# A minibinder for the DUF6532 domain-containing protein of Suillus plorans

The binder covers a target loop running from Ser25 to Asp35, which presents the hydrophobic Leu28, Pro29, Leu30, Leu33 and Leu34. Beside it lie a helix carrying Ala38, His39 and Asp42, and a polar edge at Gln59 and Asp63.

Target: MVASLADMRRALKVHALNTVPLGYSLRLPLFSLLDEAAHKRDTIQTLLDGGRYLHLYEQTVDDVDIERLLENEVLVNMVIDVLIGGWDANLEGPMDRVFASCGAAIYCVLYAHRTGRFTDVSVNSATFDDAYQDIMAIVRTIRASDVLSARFDGVQQQVGLRVANH

Starting binder: MKITKEIASELKEMVETGAIDAEKFSRVQKKWILKNVTKAAMKEKDPIFLETAEALAKEFGLEKVFEAYKKKYA

Backbone model:
Amino acid sequence: MVASLADMRRALKVHALNTVPLGYSLRLPLFSLLDEAAHKRDTIQTLLDGGRYLHLYEQTVDDVDIERLLENEVLVNMVIDVLIGGWDANLEGPMDRVFASCGAAIYCVLYAHRTGRFTDVSVNSATFDDAYQDIMAIVRTIRASDVLSARFDGVQQQVGLRVANH
Amino acid sequence: MKITKEIASELKEMVETGAIDAEKFSRVQKKWILKNVTKAAMKEKDPIFLETAEALAKEFGLEKVFEAYKKKYA
């Protein structure tokens, strides 16, 4: 059981530190030929633009990306791992806050790597809080739409099934 | 990333010899490599850049993405 908010944030950050670089393909094969730091900078800039790191993008037959809000694989898998580990023991109702907390931790790790070099970012900083509030604003937008709210409920139901069947 | 003529030539040779295995790259990595070579192809006159971008697009299965990059960086 995670005993405090600060302990929970640290556990989230540790998980994100271990999963983000692989999950978003931040490393690059061909290091001797290509500039891995430039790859990291470019990739993270794209992911941070408009919160792209939070969402799943599906390319249609007409090459138009469909944006599925808060369905990014790194984010969803982290939510699942958090719930399996019981880090959210005091949650009631929808797992909206778990998504926002996981997303904020992911943001902090992406931000820490943004220059191509790792520069640590405390999860007790304004950086985490600002990211959390931005993600909660997205959640509120989702919950204000019957269609988007139902889709997010469906996402959360699938997360619940995966947690139950682990 | 700046793609030099030497880098473009090496990438093309690696595609032609099979040294680049598309299944070992993520879509993100593939798109990044293709983007940079295509940007160079739209900026530079040497045909090696475009030839390399075409070879990479075919190897990575990103021909539609390549056409979009050519329009974007024209």

All structures are computed, and every verdict on binding is a prediction from the modelled interface, not a measurement. Each step alters the reference, the best design so far, and is compared with it. Replaced residues always belong to the binder, and the partners they touch to the target.

## Helix 3 and the loop before it

Step 1. What follows from changing phenylalanine 25 to leucine, glutamine 29 to glutamate and threonine 38 to valine? Phe25, in the loop, rests on Pro29 and Leu30. Gln29, in helix 3, lies against Ser25, Leu28 and Pro29 and hydrogen-bonds to the Arg27 backbone. Thr38 has no steady partner.

Result: The modelled interface deteriorates sharply, leaving no reliable pose. Glutamate cannot donate a hydrogen bond as glutamine does, which may contribute.

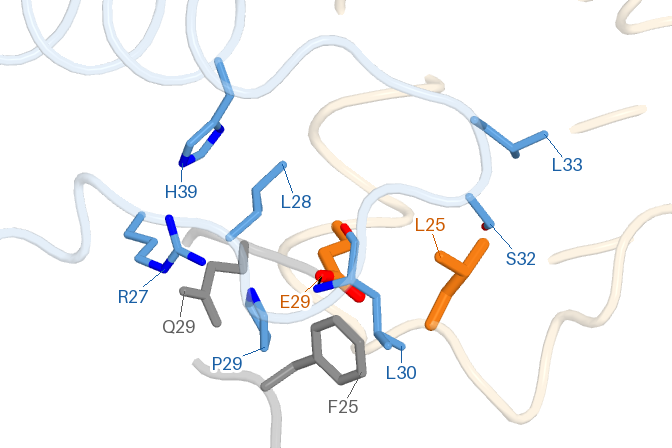
Glutamine 29 to glutamate and phenylalanine 25 to leucine near target Arg27, Pro29 and Leu30, with old side chains gray, new ones orange and target residues blue. Throughout, dashed lines are the polar contacts of just the one model drawn; only those that persist from model to model count as bonds in the text.

Step 2. How does phenylalanine 25 to leucine fare with glutamine 29 to leucine and tryptophan 32 to asparagine? Trp32, in helix 3, packs against Leu28, Ala38, His39 and Asp42, hydrogen-bonding to the last.

Result: The set is predicted to destabilize the complex severely, and its placement becomes uncertain. Losing both a polar amide and a broad ring is a plausible cause.

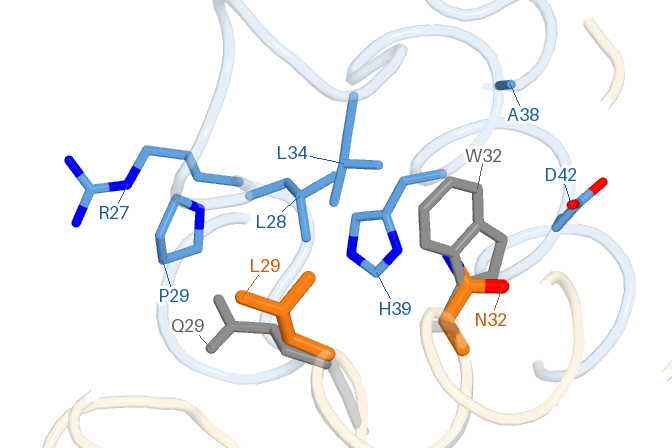
Glutamine 29 to leucine and tryptophan 32 to asparagine, overlaid on the reference pose near target Arg27, Leu28 and Asp42.

Step 3. What about glutamate 10 to methionine, phenylalanine 25 to isoleucine and tryptophan 32 to leucine? Glu10, in helix 1, touches Leu33, while the aromatics cover Pro29, Leu30 and the target helix.

Result: No dependable pose emerges, and the modelled interface deteriorates greatly. Leucine lacks tryptophan's reach and hydrogen-bond donor, though any of the replacements could contribute.

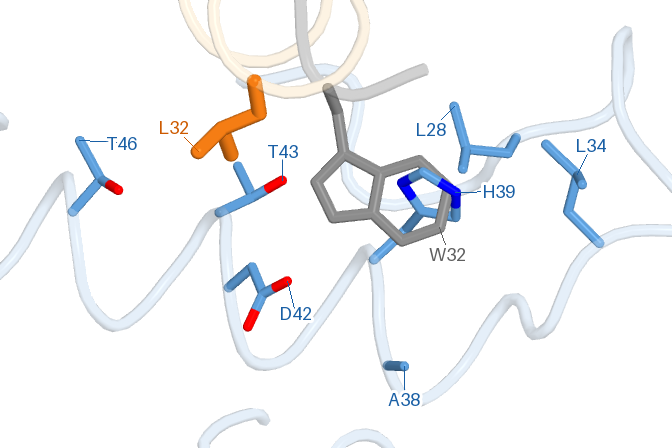
Tryptophan 32 to leucine near target Leu28, His39 and Asp42.

## The N-terminus and neighbouring contacts

Step 4. What comes of methionine 1 to phenylalanine, asparagine 36 to arginine and lysine 64 to arginine? Met1 lies on Leu34 and Asp35, Asn36 grazes Asp42, and Lys64, in helix 5, meets Asp63.

Result: The modelled interface deteriorates. Phe1 keeps methionine's partners, Arg36 forms a salt bridge with Asp42, and Arg64 shifts to Val61, hydrogen-bonding to its backbone. These favorable-looking contacts leave the decline unexplained.

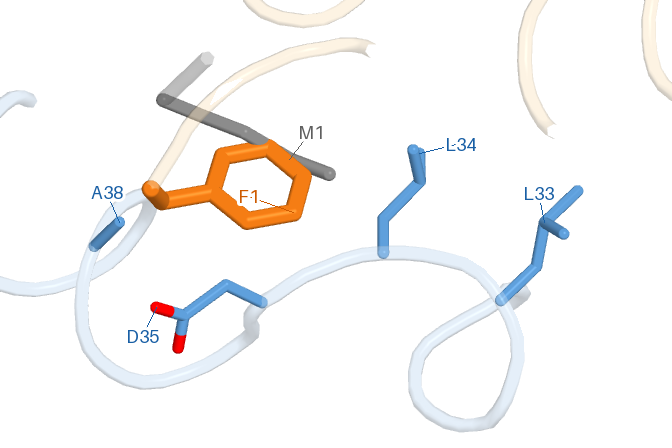
Methionine 1 to phenylalanine near target Leu34 and Asp35.

Step 5. What happens with leucine 11 to methionine, phenylalanine 25 to tyrosine and glutamine 29 to isoleucine? Leu11 touches Leu33, and the other two flank Pro29.

Result: Heavy destabilization is predicted, with no trustworthy pose. One suspect is isoleucine, whose side chain cannot hydrogen-bond to the Arg27 backbone.

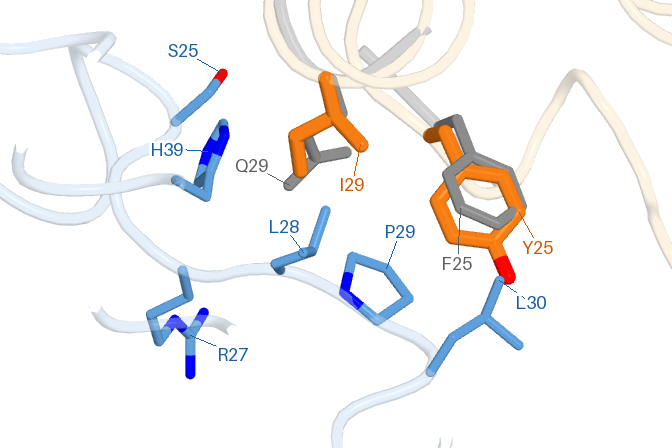
Glutamine 29 to isoleucine and phenylalanine 25 to tyrosine, overlaid on the reference pose near target Arg27, Pro29 and Leu30.

Step 6. What does methionine 1 to isoleucine do alone? Met1 spans Leu34 and Asp35.

Result: It is predicted to destabilize the complex. Ile1 retains Asp35 but loses Leu34, suggesting that a long, flexible chain fits better than a branched one.

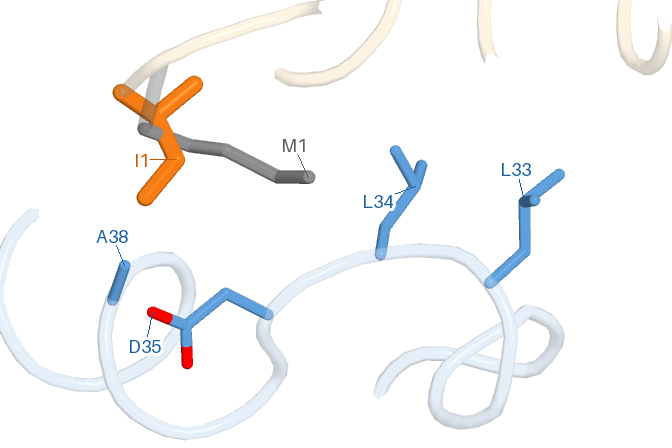
Methionine 1 to isoleucine near target Leu34 and Asp35.

Step 7. And tryptophan 32 to histidine alone? Trp32 bridges Leu28 and the helix bearing Asp42.

Result: The modelled interface deteriorates drastically, and the binder finds no convincing position. Histidine is also aromatic and can donate a hydrogen bond, so tryptophan's size and geometry probably matter.

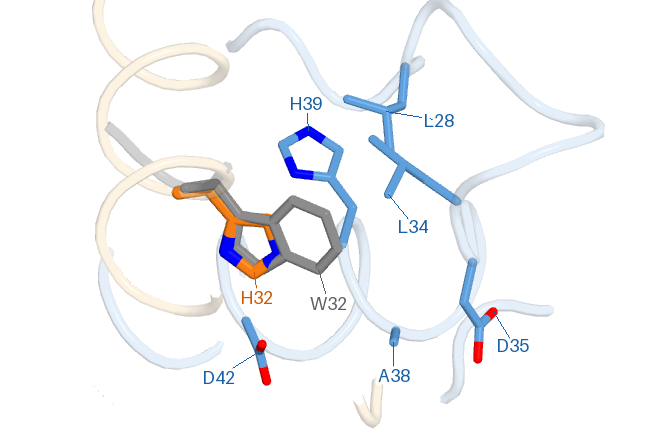
Tryptophan 32 to histidine, overlaid on the reference pose near target Leu28, His39 and Asp42.

Step 8. How do leucine 11 to methionine, phenylalanine 25 to tryptophan and valine 28 to glutamate combine? The original residues touch, respectively, Leu33, the Pro29–Leu30 pair and Ser25.

Result: A large loss of stability is predicted, without a reliable pose. Extra bulk or a charge against the target loop could be responsible.

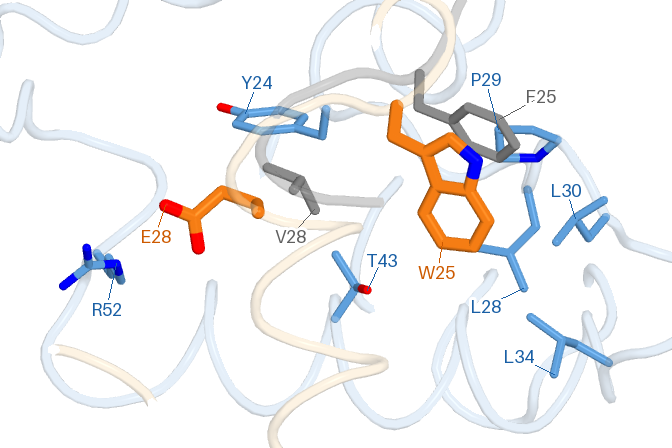
Phenylalanine 25 to tryptophan and valine 28 to glutamate near target Leu28, Pro29 and Leu30.

## Around target Pro29

Step 9. What is the effect of glutamine 29 to arginine alone? Gln29 nestles against the target loop, bonded to the Arg27 backbone.

Result: The modelled interface deteriorates badly, and the pose becomes uncertain. Arginine can donate hydrogen bonds, but its length or charge apparently does not suit this spot.

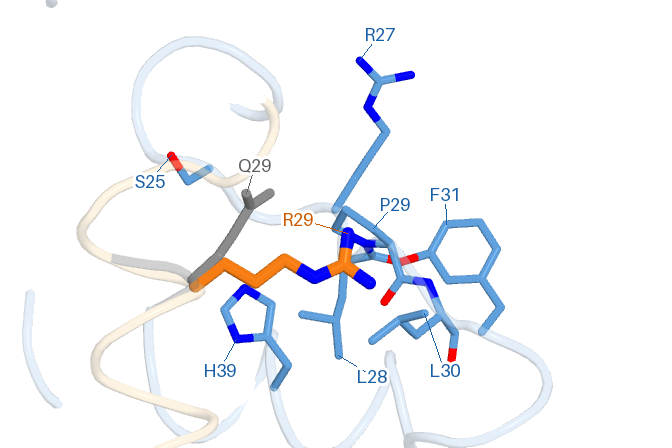
Glutamine 29 to arginine, overlaid on the reference pose near target Arg27, Leu28 and His39.

Step 10. What about lysine 24 to valine, glutamine 29 to asparagine and alanine 74 to serine? Of the old residues, only Gln29 has steady partners, from Ser25 to Pro29.

Result: The modelled interface improves, and this design becomes the reference. Asn29 keeps the Arg27 backbone bond and Leu28 contact, and adds a hydrogen bond to His39. Val24 meets Pro29, binder Phe25 gains Leu28, and Ser74 stays clear. The shorter amide may link the target's loop and helix, although its contribution is not isolated.

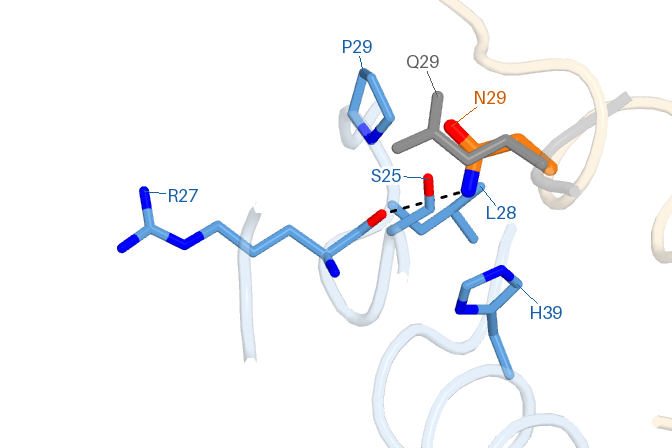
Glutamine 29 to asparagine near target Arg27, Leu28 and His39.

Step 11. How does phenylalanine 25 to leucine fare alone? In this reference, Phe25 contacts Leu28, Pro29 and Phe31.

Result: It is predicted to stabilize the complex and is carried forward. Leu25 only brushes Leu28 and Pro29, while binder Trp32 gains Leu34. The smaller side chain may let the binder settle. Steps 1 and 2 therefore probably suffered from their other replacements, though the background differed.

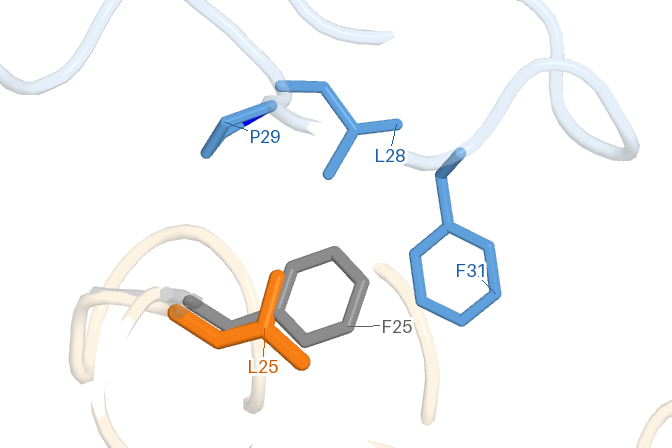
Phenylalanine 25 to leucine near target Leu28, Pro29 and Phe31.

## The rim and the centre

Step 12. What follows from glutamate 10 to lysine, valine 24 to glycine and valine 65 to arginine? Glu10 rests on Leu33, Val24 now just grazes Pro29, and Val65, in helix 5, skims Gln59.

Result: The modelled interface improves, and all these replacements enter the reference. Arg65 forms a salt bridge with Asp63, Lys10 and Gly24 keep the previous contacts, and binder Met14 and Glu23 pack against Leu30. The charge pair is a likely contributor, but is not tested alone.

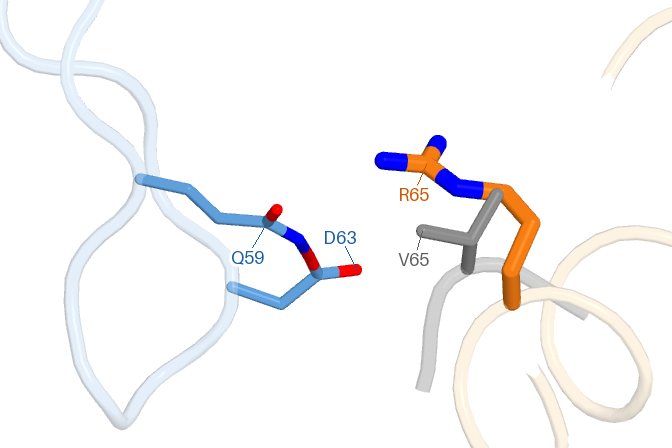
Valine 65 to arginine near target Gln59 and Asp63.

Step 13. What comes of methionine 1 to tryptophan, glutamate 23 to glutamine and arginine 27 to glutamine? Met1 covers Leu34 and Asp35, Glu23 in helix 2 meets Leu30, and binder Arg27 lightly touches Gln59.

Result: Together they are predicted to destabilize the complex. Trp1 adds Ala38, Gln23 keeps Leu30, Gln27 has no steady partner, and binder Lys64 meets Asp63. The contacts offer no clear cause.

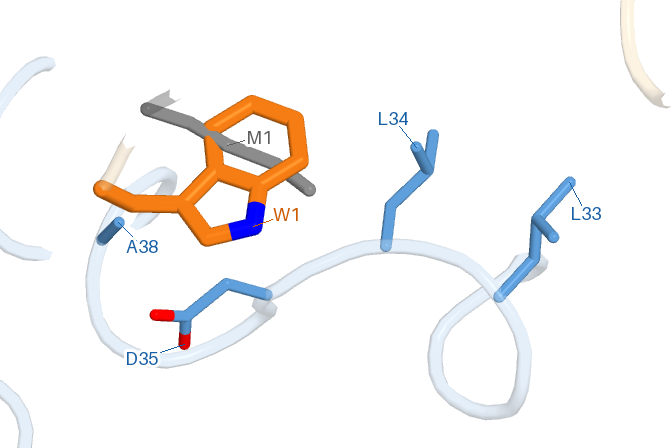
Methionine 1 to tryptophan near target Leu34, Asp35 and Ala38.

Step 14. What happens with glutamate 23 to valine, asparagine 29 to alanine and isoleucine 33 to valine? Glu23 touches Leu30, Asn29 bonds to Arg27 and His39, and Ile33 rests on Leu34.

Result: The modelled interface deteriorates steeply. Val23 contacts Pro29 and Leu30, but Ala29 loses the hydrogen bonds and Val33 hardly reaches Leu34. Trimming helix 3 probably loosens the centre.

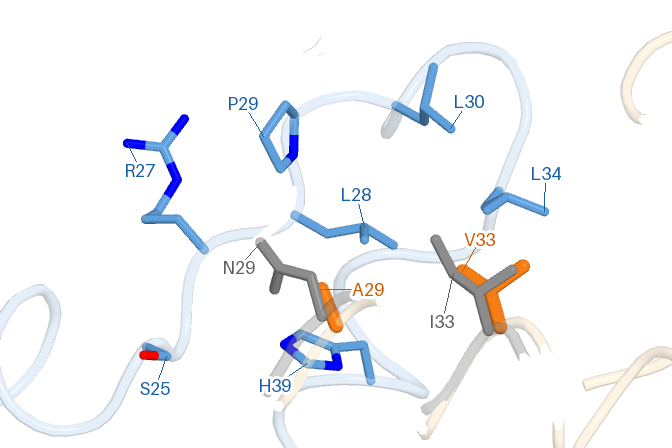
Asparagine 29 to alanine and isoleucine 33 to valine near target Arg27, Leu34 and His39.

Step 15. How about isoleucine 7 to aspartate, threonine 17 to aspartate and glutamate 23 to leucine? Ile7 lies on Leu33, Thr17 has no steady partner, and Glu23 meets Leu30.

Result: Strong destabilization is predicted. Asp7, Asp17 and Leu23 keep the old contact pattern, while binder Arg27 bonds to Gln59 and binder Ile33 gains Leu28. Placing a charged aspartate against hydrophobic Leu33 may be costly.

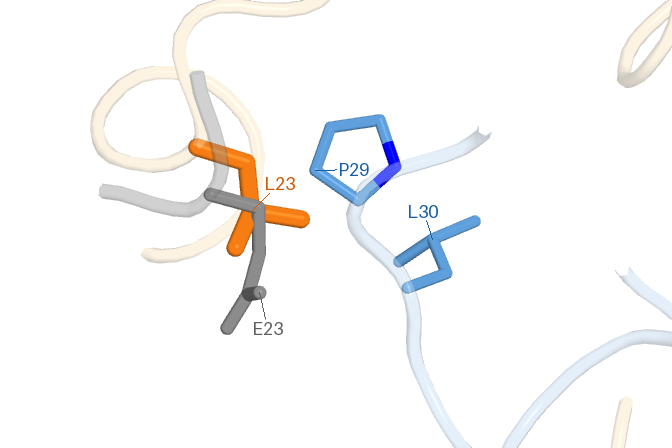
Glutamate 23 to leucine near target Pro29 and Leu30.

Step 16. What do methionine 1 to arginine, glutamate 23 to valine and tryptophan 32 to aspartate do? Met1 touches Leu34 and Asp35, Glu23 touches Leu30, and Trp32 spans Leu28, Leu34 and the target helix.

Result: The modelled interface deteriorates profoundly, with no credible pose. Aspartate removes the ring and would face the like-charged Asp42, a probable cause.

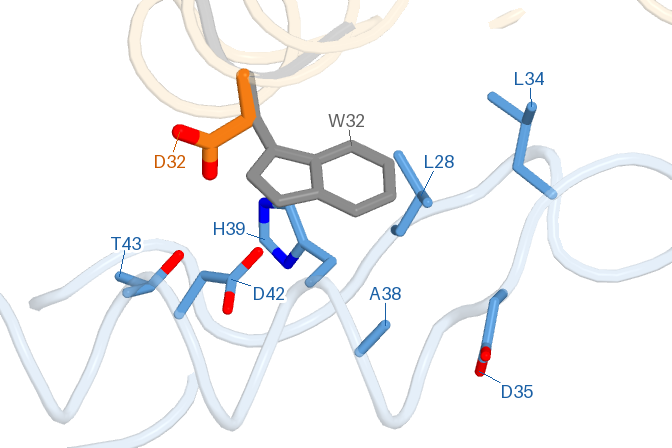
Tryptophan 32 to aspartate, overlaid on the reference pose near target Leu34, His39 and Asp42.

## What this target wants

The best design comes from step 12, with a confidently modelled interface far better than the starting one. It carries Lys10, Gly24, Leu25, Asn29, Arg65 and Ser74.

Final binder: MKITKEIASKLKEMVETGAIDAEGLSRVNKKWILKNVTKAAMKEKDPIFLETAEALAKEFGLEKRFEAYKKKYS

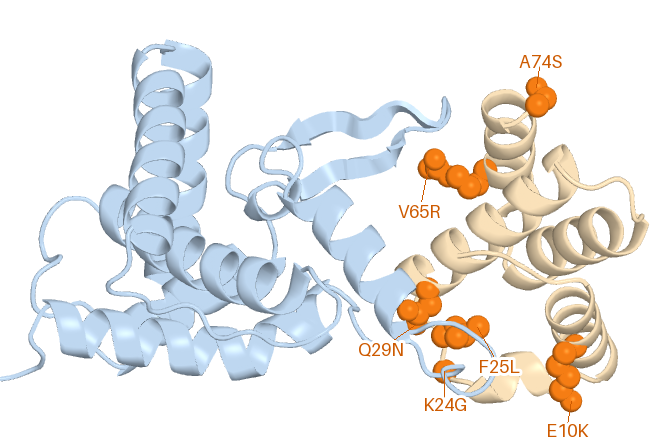
The final complex, with the target pale blue, the binder pale orange and side chains that differ from the start as orange spheres.

At the centre, the predictions favor tryptophan at binder position 32, packed between the target's loop and helix and bonded to Asp42. At 29 they favor a neutral amide, with asparagine reaching both the Arg27 backbone and His39.

Around these, they favor hydrophobic cover of the target loop: the binder's Leu25 on Pro29 and Leu30, Met14 on Leu30, Ile7 and Leu11 on Leu33, and Met1 and Ile33 on Leu34. Arginine at 65 appears to suit target Asp63.

They argue against smaller residues at 32, charged or nonpolar residues at 29, and replacing Met1. On the less certain evidence of combined replacements, they also disfavor larger rings at 25, an acid at 7 and a shorter side chain at 33.